Client: This site on an EthD domain-containing protein mixes greasy side chains with acids and amides. How does a nanobody cover the first kind while satisfying the second?

The target is: MTVKVHIWLRRKEGISPEDFREYWVNTHAPISRDGYEHLKGYDIHLVTKVPRDAEAPYDGLAVLTWEDRDGFGADMQSEVAKQGTDDLANFTSASGLLFVEEIPVK

The starting nanobody is: EVQLQASGGGLVQAGGSLRLSCAASRSIASALIMGWYRQAPGKQRELVASIFKGGSTYYPDSVKGRFAISRDNAENTVYLQMNSLKPEDTAVYYCNTKYSGGRQFWGQGTQVTVSS

Predicted structure:
Amino acid sequence: MTVKVHIWLRRKEGISPEDFREYWVNTHAPISRDGYEHLKGYDIHLVTKVPRDAEAPYDGLAVLTWEDRDGFGADMQSEVAKQGTDDLANFTSASGLLFVEEIPVK
Amino acid sequence: EVQLQASGGGLVQAGGSLRLSCAASRSIASALIMGWYRQAPGKQRELVASIFKGGSTYYPDSVKGRFAISRDNAENTVYLQMNSLKPEDTAVYYCNTKYSGGRQFWGQGTQVTVSS
């Protein structure tokens, strides 16, 4: 059974959207992209605009995919997982991980 | 490889100021973040200031308003200006740089001691 997680990120106070994007894409994401043995997908979804000037709940969303629970479990127990979690403190003020079910309706 | 040389530590009385320098052996212009960390005896290493390539800065509440980080890409040096020093700021201070791909480098520490 595929494992898909959403990790929402809020950028640190004082960190510009450009610095947040550049750090995430070029420093943070490679930790997981290159280090996780079983990771099959990694997409970054940056919030660029919120209609009607509403406040966004986060600044970006990471979408990570594994083919099965065994690969997910192995990667989560790895040193890469700790390295990635520790690195969040460099550019985020808050984050959270959600397990999700992907249901394609189109 | 990047080698980092931290300097500027020393003994200072409470309320005083110090300026730490971290000189890099190679260009820092492409460093995505540079930071200062500190570690007191028996404590974990903690971040006290960071500066991003685009100029954004971050400080934890314990030093916000008292410490200021800056970088001089032409001199390949990052600085930490520490004002209104307290005995609680006593620690070994380390600098760190991170580049694309997650490559990071640490400097040797410099001791800061704040007496009451």

Consultant: Every structure and binding effect here is computed rather than measured. Numbering runs sequentially along each chain, not by an antibody scheme. In the binder's CDR2, F52 rests against target I15, D19, Y23 and F91, G54 and S56 hydrogen-bond to target D19, and K53 pairs with target E22. CDR1 lies along the target's helices, framework Y37 bonds to target N90, and CDR3 reaches target N26 and D87. This design is our reference until an edit improves on it.

Client: What's the verdict on F52→D + G102→K?

Consultant: Unfavourable, with far weaker predicted binding. No reliable pose emerges. G102 only grazed target T27, so the likelier cause is putting a charge where F52 covered a largely hydrophobic patch.

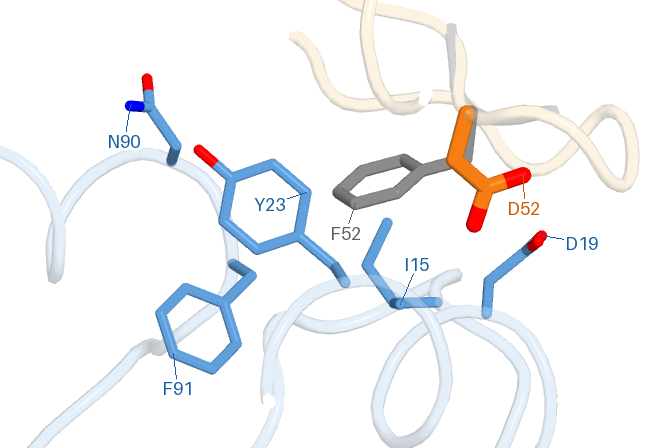
F52→D laid onto the reference pose, with the old side chain gray, the new one orange, and target I15, D19, Y23 and F91 blue. These views use one predicted model apiece and draw its polar contacts as dashes; the discussion ignores those that don't recur across predictions.

Client: If we swap in F52→M + S56→G + S100→L, does the binder hold on differently?

Consultant: Yes, it is predicted to lose hold badly, with no settled pose. The edits remove the F52 ring, the S56 hydroxyl beside target S16 and D19, and the serine bonded to target N26's backbone. Any could matter.

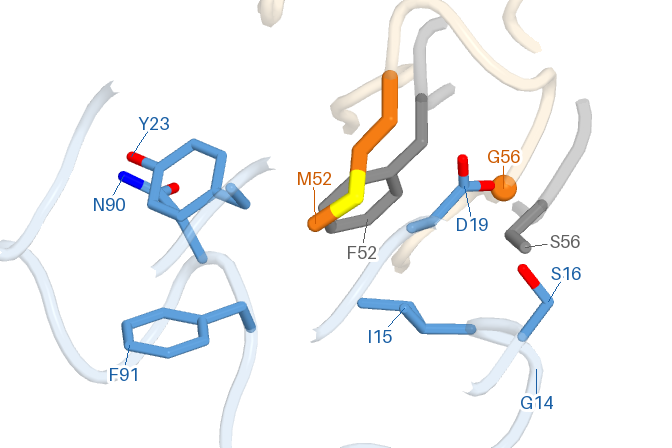
F52→M + S56→G near target I15, S16, D19 and Y23.

Client: Can L32→F + S56→T + K98→S out-bind the reference?

Consultant: No, it falls far short in the prediction and cannot be placed confidently. Serine cannot reproduce K98's salt bridge to target D87, and the other edits add bulk near target N26 and D19. Their effects cannot be separated.

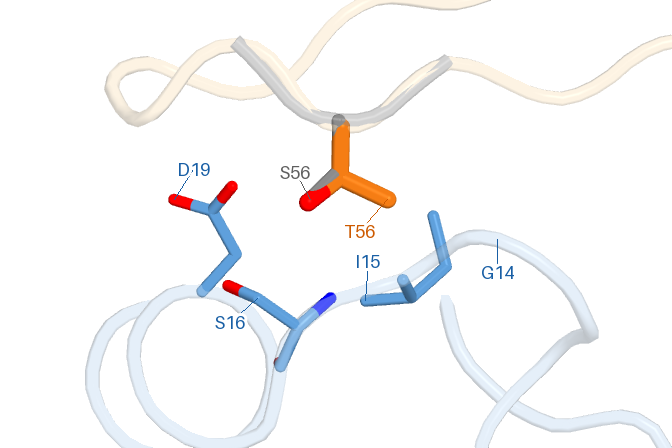
S56→T on the reference pose, beside target I15, S16 and D19.

Client: Does G54→D + S56→W + T57→G disrupt association?

Consultant: Yes, modelled association is severely disrupted, leaving no dependable pose. G54 and S56 both bonded to target D19, so a neighbouring acid and a bulky ring plausibly spoil that arrangement.

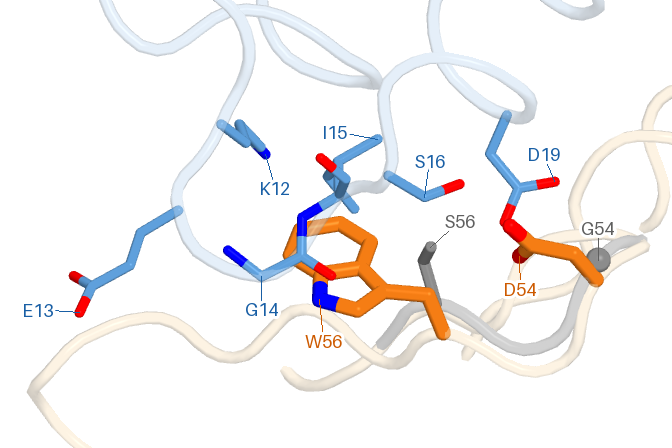
S56→W + G54→D on the reference pose, near target I15, S16 and D19.

Client: Is G55→E + S56→N likely to harm binding?

Consultant: Yes, great harm is predicted, and the pose is uncertain. G55 sat at the edge of target D19, which may repel glutamate, while asparagine may not match serine's short-reach hydrogen bonds.

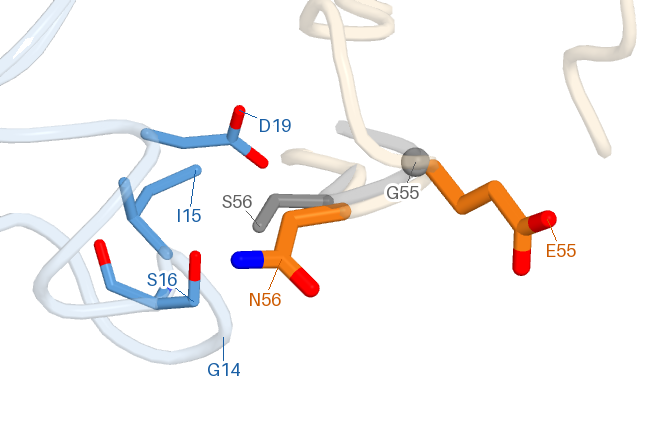
S56→N + G55→E on the reference pose, beside target S16 and D19.

Client: How does L32→F + F52→I + Y58→W change affinity?

Consultant: It is expected to lower it sharply, with no convincing pose. All three positions stay hydrophobic or aromatic, which suggests that shape matters as well as greasiness.

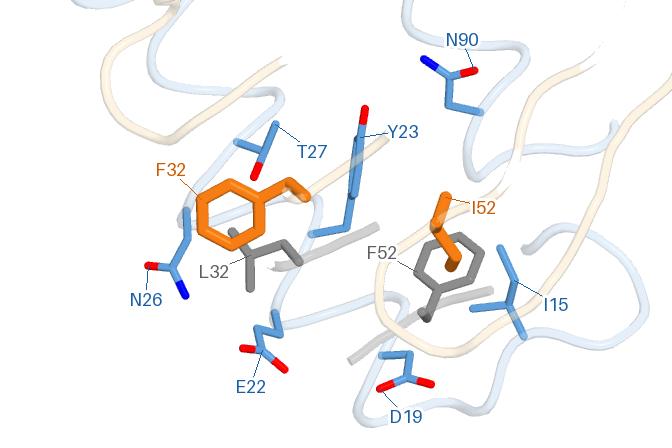
F52→I + L32→F near target I15, E22, Y23 and N26.

Client: What's the verdict on L32→E?

Consultant: Favourable: predicted binding improves. Leucine in CDR1 lay against target E22, N26 and T27. Glutamate still touches the latter two and adds a hydrogen bond to N26, which apparently outweighs the like charge of E22 nearby. This becomes the reference.

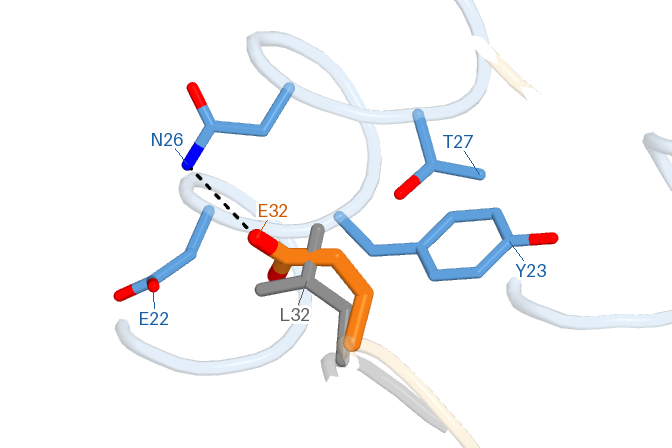
L32→E beside target E22, N26 and T27.

Client: With F52→E + Y58→L, does the binder hold on differently?

Consultant: Yes, its computed hold is far weaker, with no trustworthy pose. An acid again replaces the ring covering target I15 and F91, and the tyrosine against target K12 goes too.

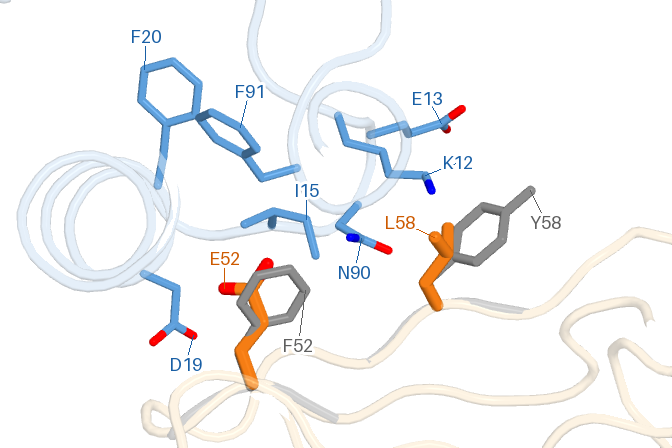
F52→E + Y58→L on the reference pose, near target K12, I15, D19 and F91.

Client: Can I33→V + K53→R + S100→P out-bind the reference?

Consultant: Yes, it is predicted to, and all three edits carry forward. Valine keeps the contact with target Y23, but position 53 loses its salt bridge to target E22 and position 100 its bond to target N26. Meanwhile binder K98 settles against target Y23 and N90. Proline may stiffen CDR3 usefully, though no edit is isolated.

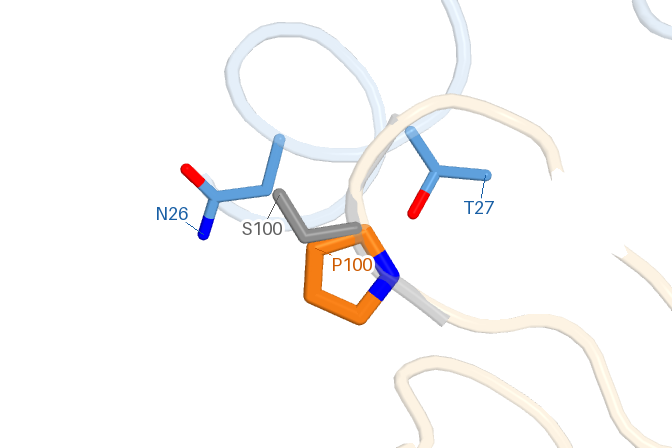
S100→P beside target N26 and T27.

Client: Does R53→Y + P100→S disrupt association?

Consultant: Yes, strongly, in the model. Both positions only brush the target before and after, but binder E32 loses its bond to target N26, and binder K98 its contact with target N90. The damage may be indirect, through loop shape.

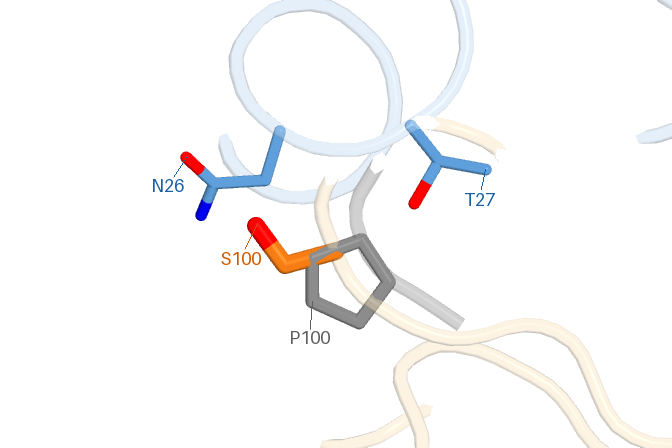
P100→S beside target N26 and T27.

Client: Is F52→L + G55→D likely to be harmful?

Consultant: Yes, it is predicted to be very harmful, and no clear pose results. Leucine may cover target I15, Y23 and F91 less well than a flat ring, and aspartate may repel target D19.

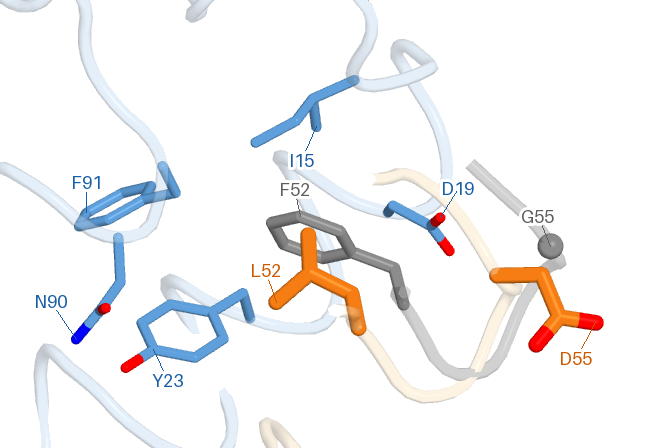
F52→L + G55→D near target I15, D19, Y23 and F91.

Client: How does G54→K + K98→Y change affinity?

Consultant: It lowers predicted affinity. K54 keeps the backbone bond to target D19 and leans against it. Y98 gains a hydrogen bond to target N90 but gives up lysine's contact with target Y23, possibly a poor trade.

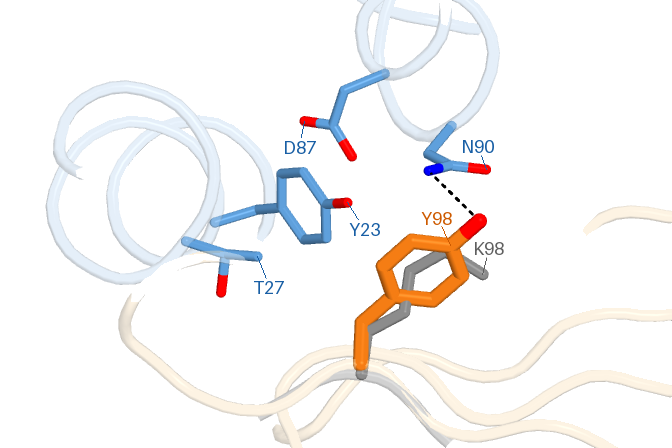
K98→Y among target Y23, T27, D87 and N90.

Client: What's the verdict on V33→R + K98→A?

Consultant: Very favourable: computed binding improves greatly, making this the reference. Valine touched only target Y23, whereas arginine spans Y23 and N90, taking over from K98 as alanine withdraws. Binder Y37 and Q104 gain hydrogen bonds to target N90 and D87, respectively. The small residue may make room for the long one, so the credit belongs to the pair.

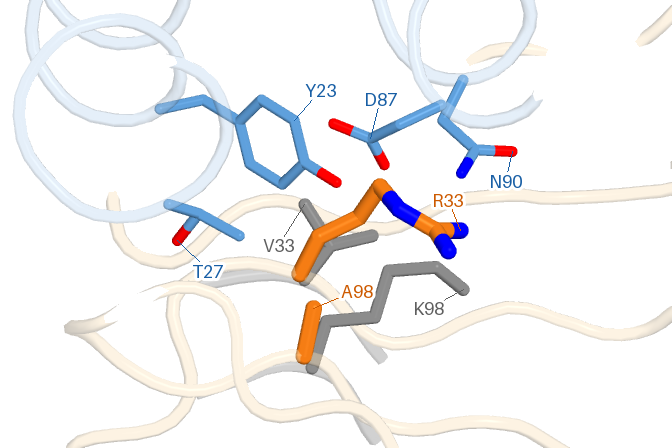
K98→A + V33→R near target Y23, D87 and N90.

Client: With G54→K alone, does the binder hold on differently?

Consultant: Not really; the prediction is about the same, so the reference keeps glycine. The backbone bond to target D19 survives, and new contacts appear, including a salt bridge to target E22. Surface charge pairs often gain little over contact with water, which may apply here.

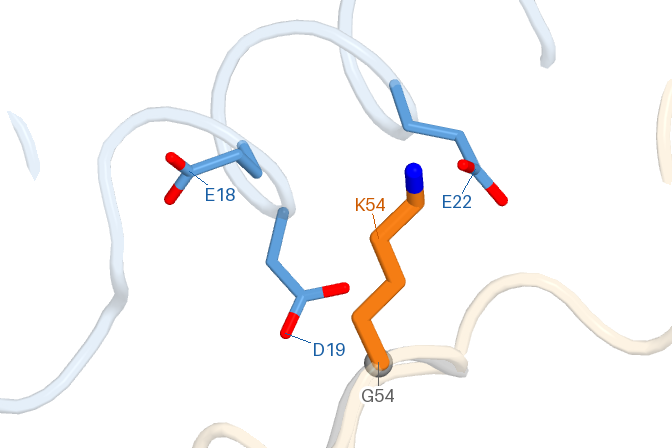
G54→K beside target E18, D19 and E22.

Client: Can G54→A + Y99→K + P100→L out-bind the reference?

Consultant: No, it is predicted to fall far short. A54 keeps the bond to target D19 and touches target E18, L100 meets target N26, and position 99 stays marginal. Binder Q104, however, loses its bond to target D87, perhaps because CDR3 shifts.

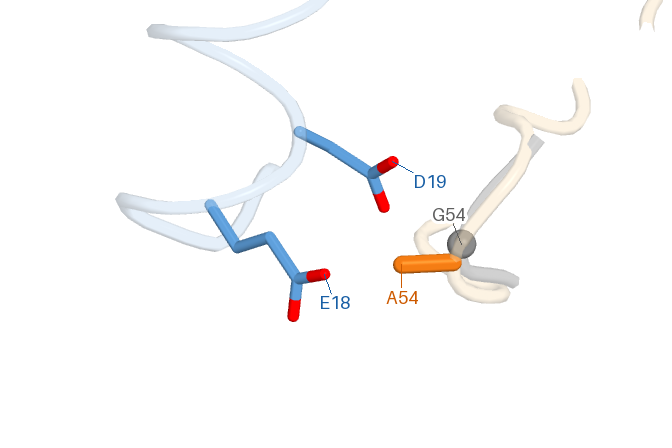
G54→A beside target E18 and D19.

Client: Does F52→N disrupt association?

Consultant: Yes, predicted association suffers severely, with no credible pose. This trial isolates position 52: a small polar amide apparently cannot replace the ring against target I15, D19, Y23 and F91.

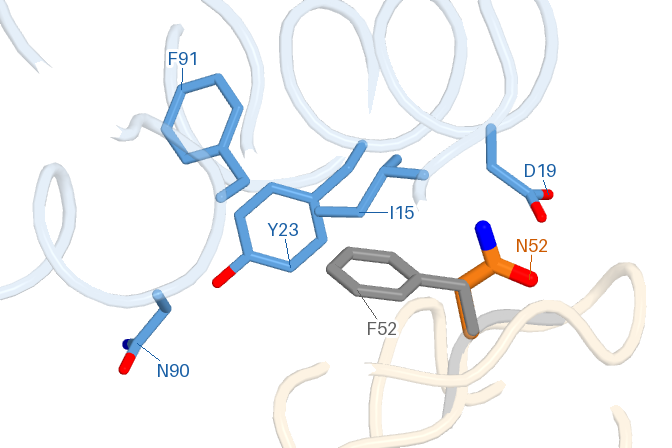
F52→N on the reference pose, near target I15, D19, Y23 and F91.

Client: Is Y58→D likely to harm binding?

Consultant: No, it is expected to be neutral, and the reference keeps tyrosine. Aspartate still lies against target K12 and adds a salt bridge, which may merely compensate for the lost ring.

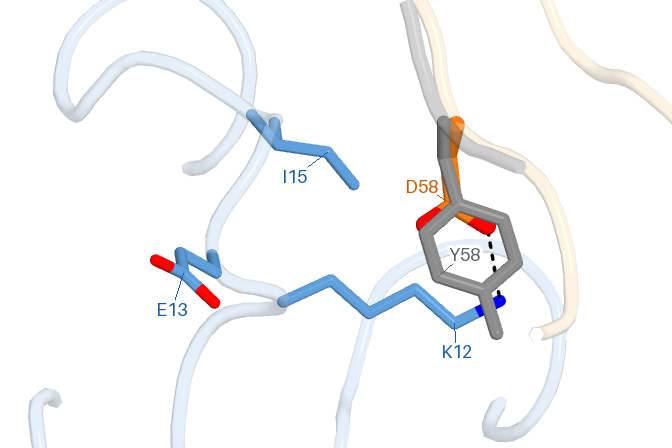
Y58→D beside target K12, E13 and I15.

Client: How does G54→N + T57→Y change affinity?

Consultant: It lowers modelled affinity greatly. N54 still bonds to target D19, but no longer through its backbone. Position 57 stays peripheral, and binder E32 loses contact with target E22. A distorted CDR2 turn is possible, but the contacts don't explain so large a drop.

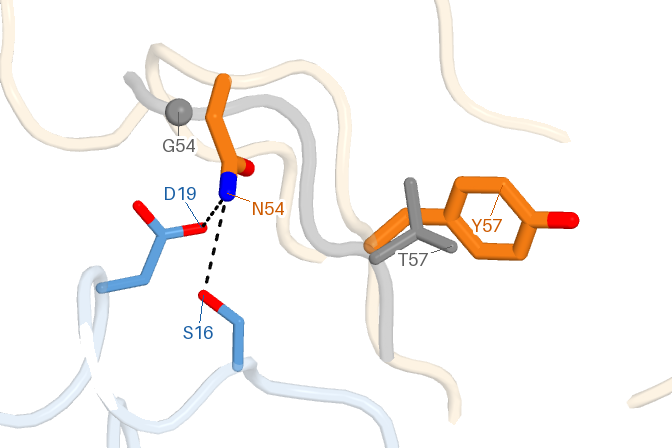
G54→N + T57→Y near target S16 and D19.

Client: Which design comes out best overall?

Consultant: The one carrying L32→E + I33→R + K53→R + K98→A + S100→P, predicted to bind far better than the start. Its interface is confidently modelled, with binder R53 forming a salt bridge to target E22.

Its sequence is: EVQLQASGGGLVQAGGSLRLSCAASRSIASAERMGWYRQAPGKQRELVASIFRGGSTYYPDSVKGRFAISRDNAENTVYLQMNSLKPEDTAVYYCNTAYPGGRQFWGQGTQVTVSS

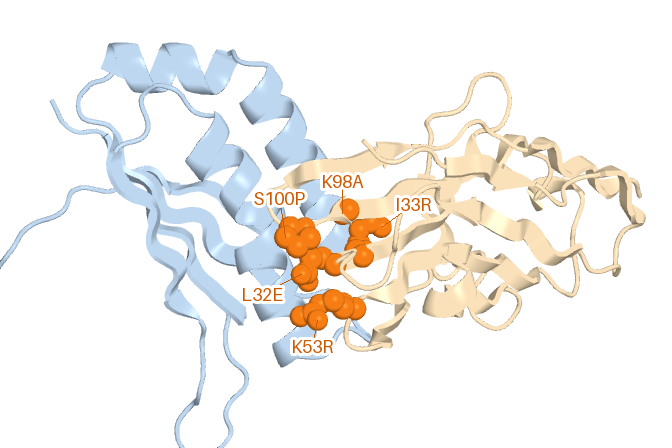
The final complex, with the target pale blue, the binder pale orange, and side chains that differ from the start as orange spheres.

Client: So what does this target want from a binder?

Consultant: The predictions favour phenylalanine at binder position 52, covering target I15, Y23 and F91. Beside it, they favour small, polar S56 and the backbone of position 54 bonding to target D19, though S56 is only ever changed alongside other residues. Glutamate at 32 suits target N26. Long R33 paired with small A98 covers target Y23 and N90, while binder Y37 and Q104 supply hydrogen bonds. R53 and P100 look worth keeping, on evidence from combined edits.

They argue against replacing F52 and, less directly, against acids at 54 or 55 near target D19 or extra bulk at 56. Added salt bridges from positions 54 and 58 bring no predicted gain, so preserving the aromatic contact and its surrounding hydrogen bonds comes first.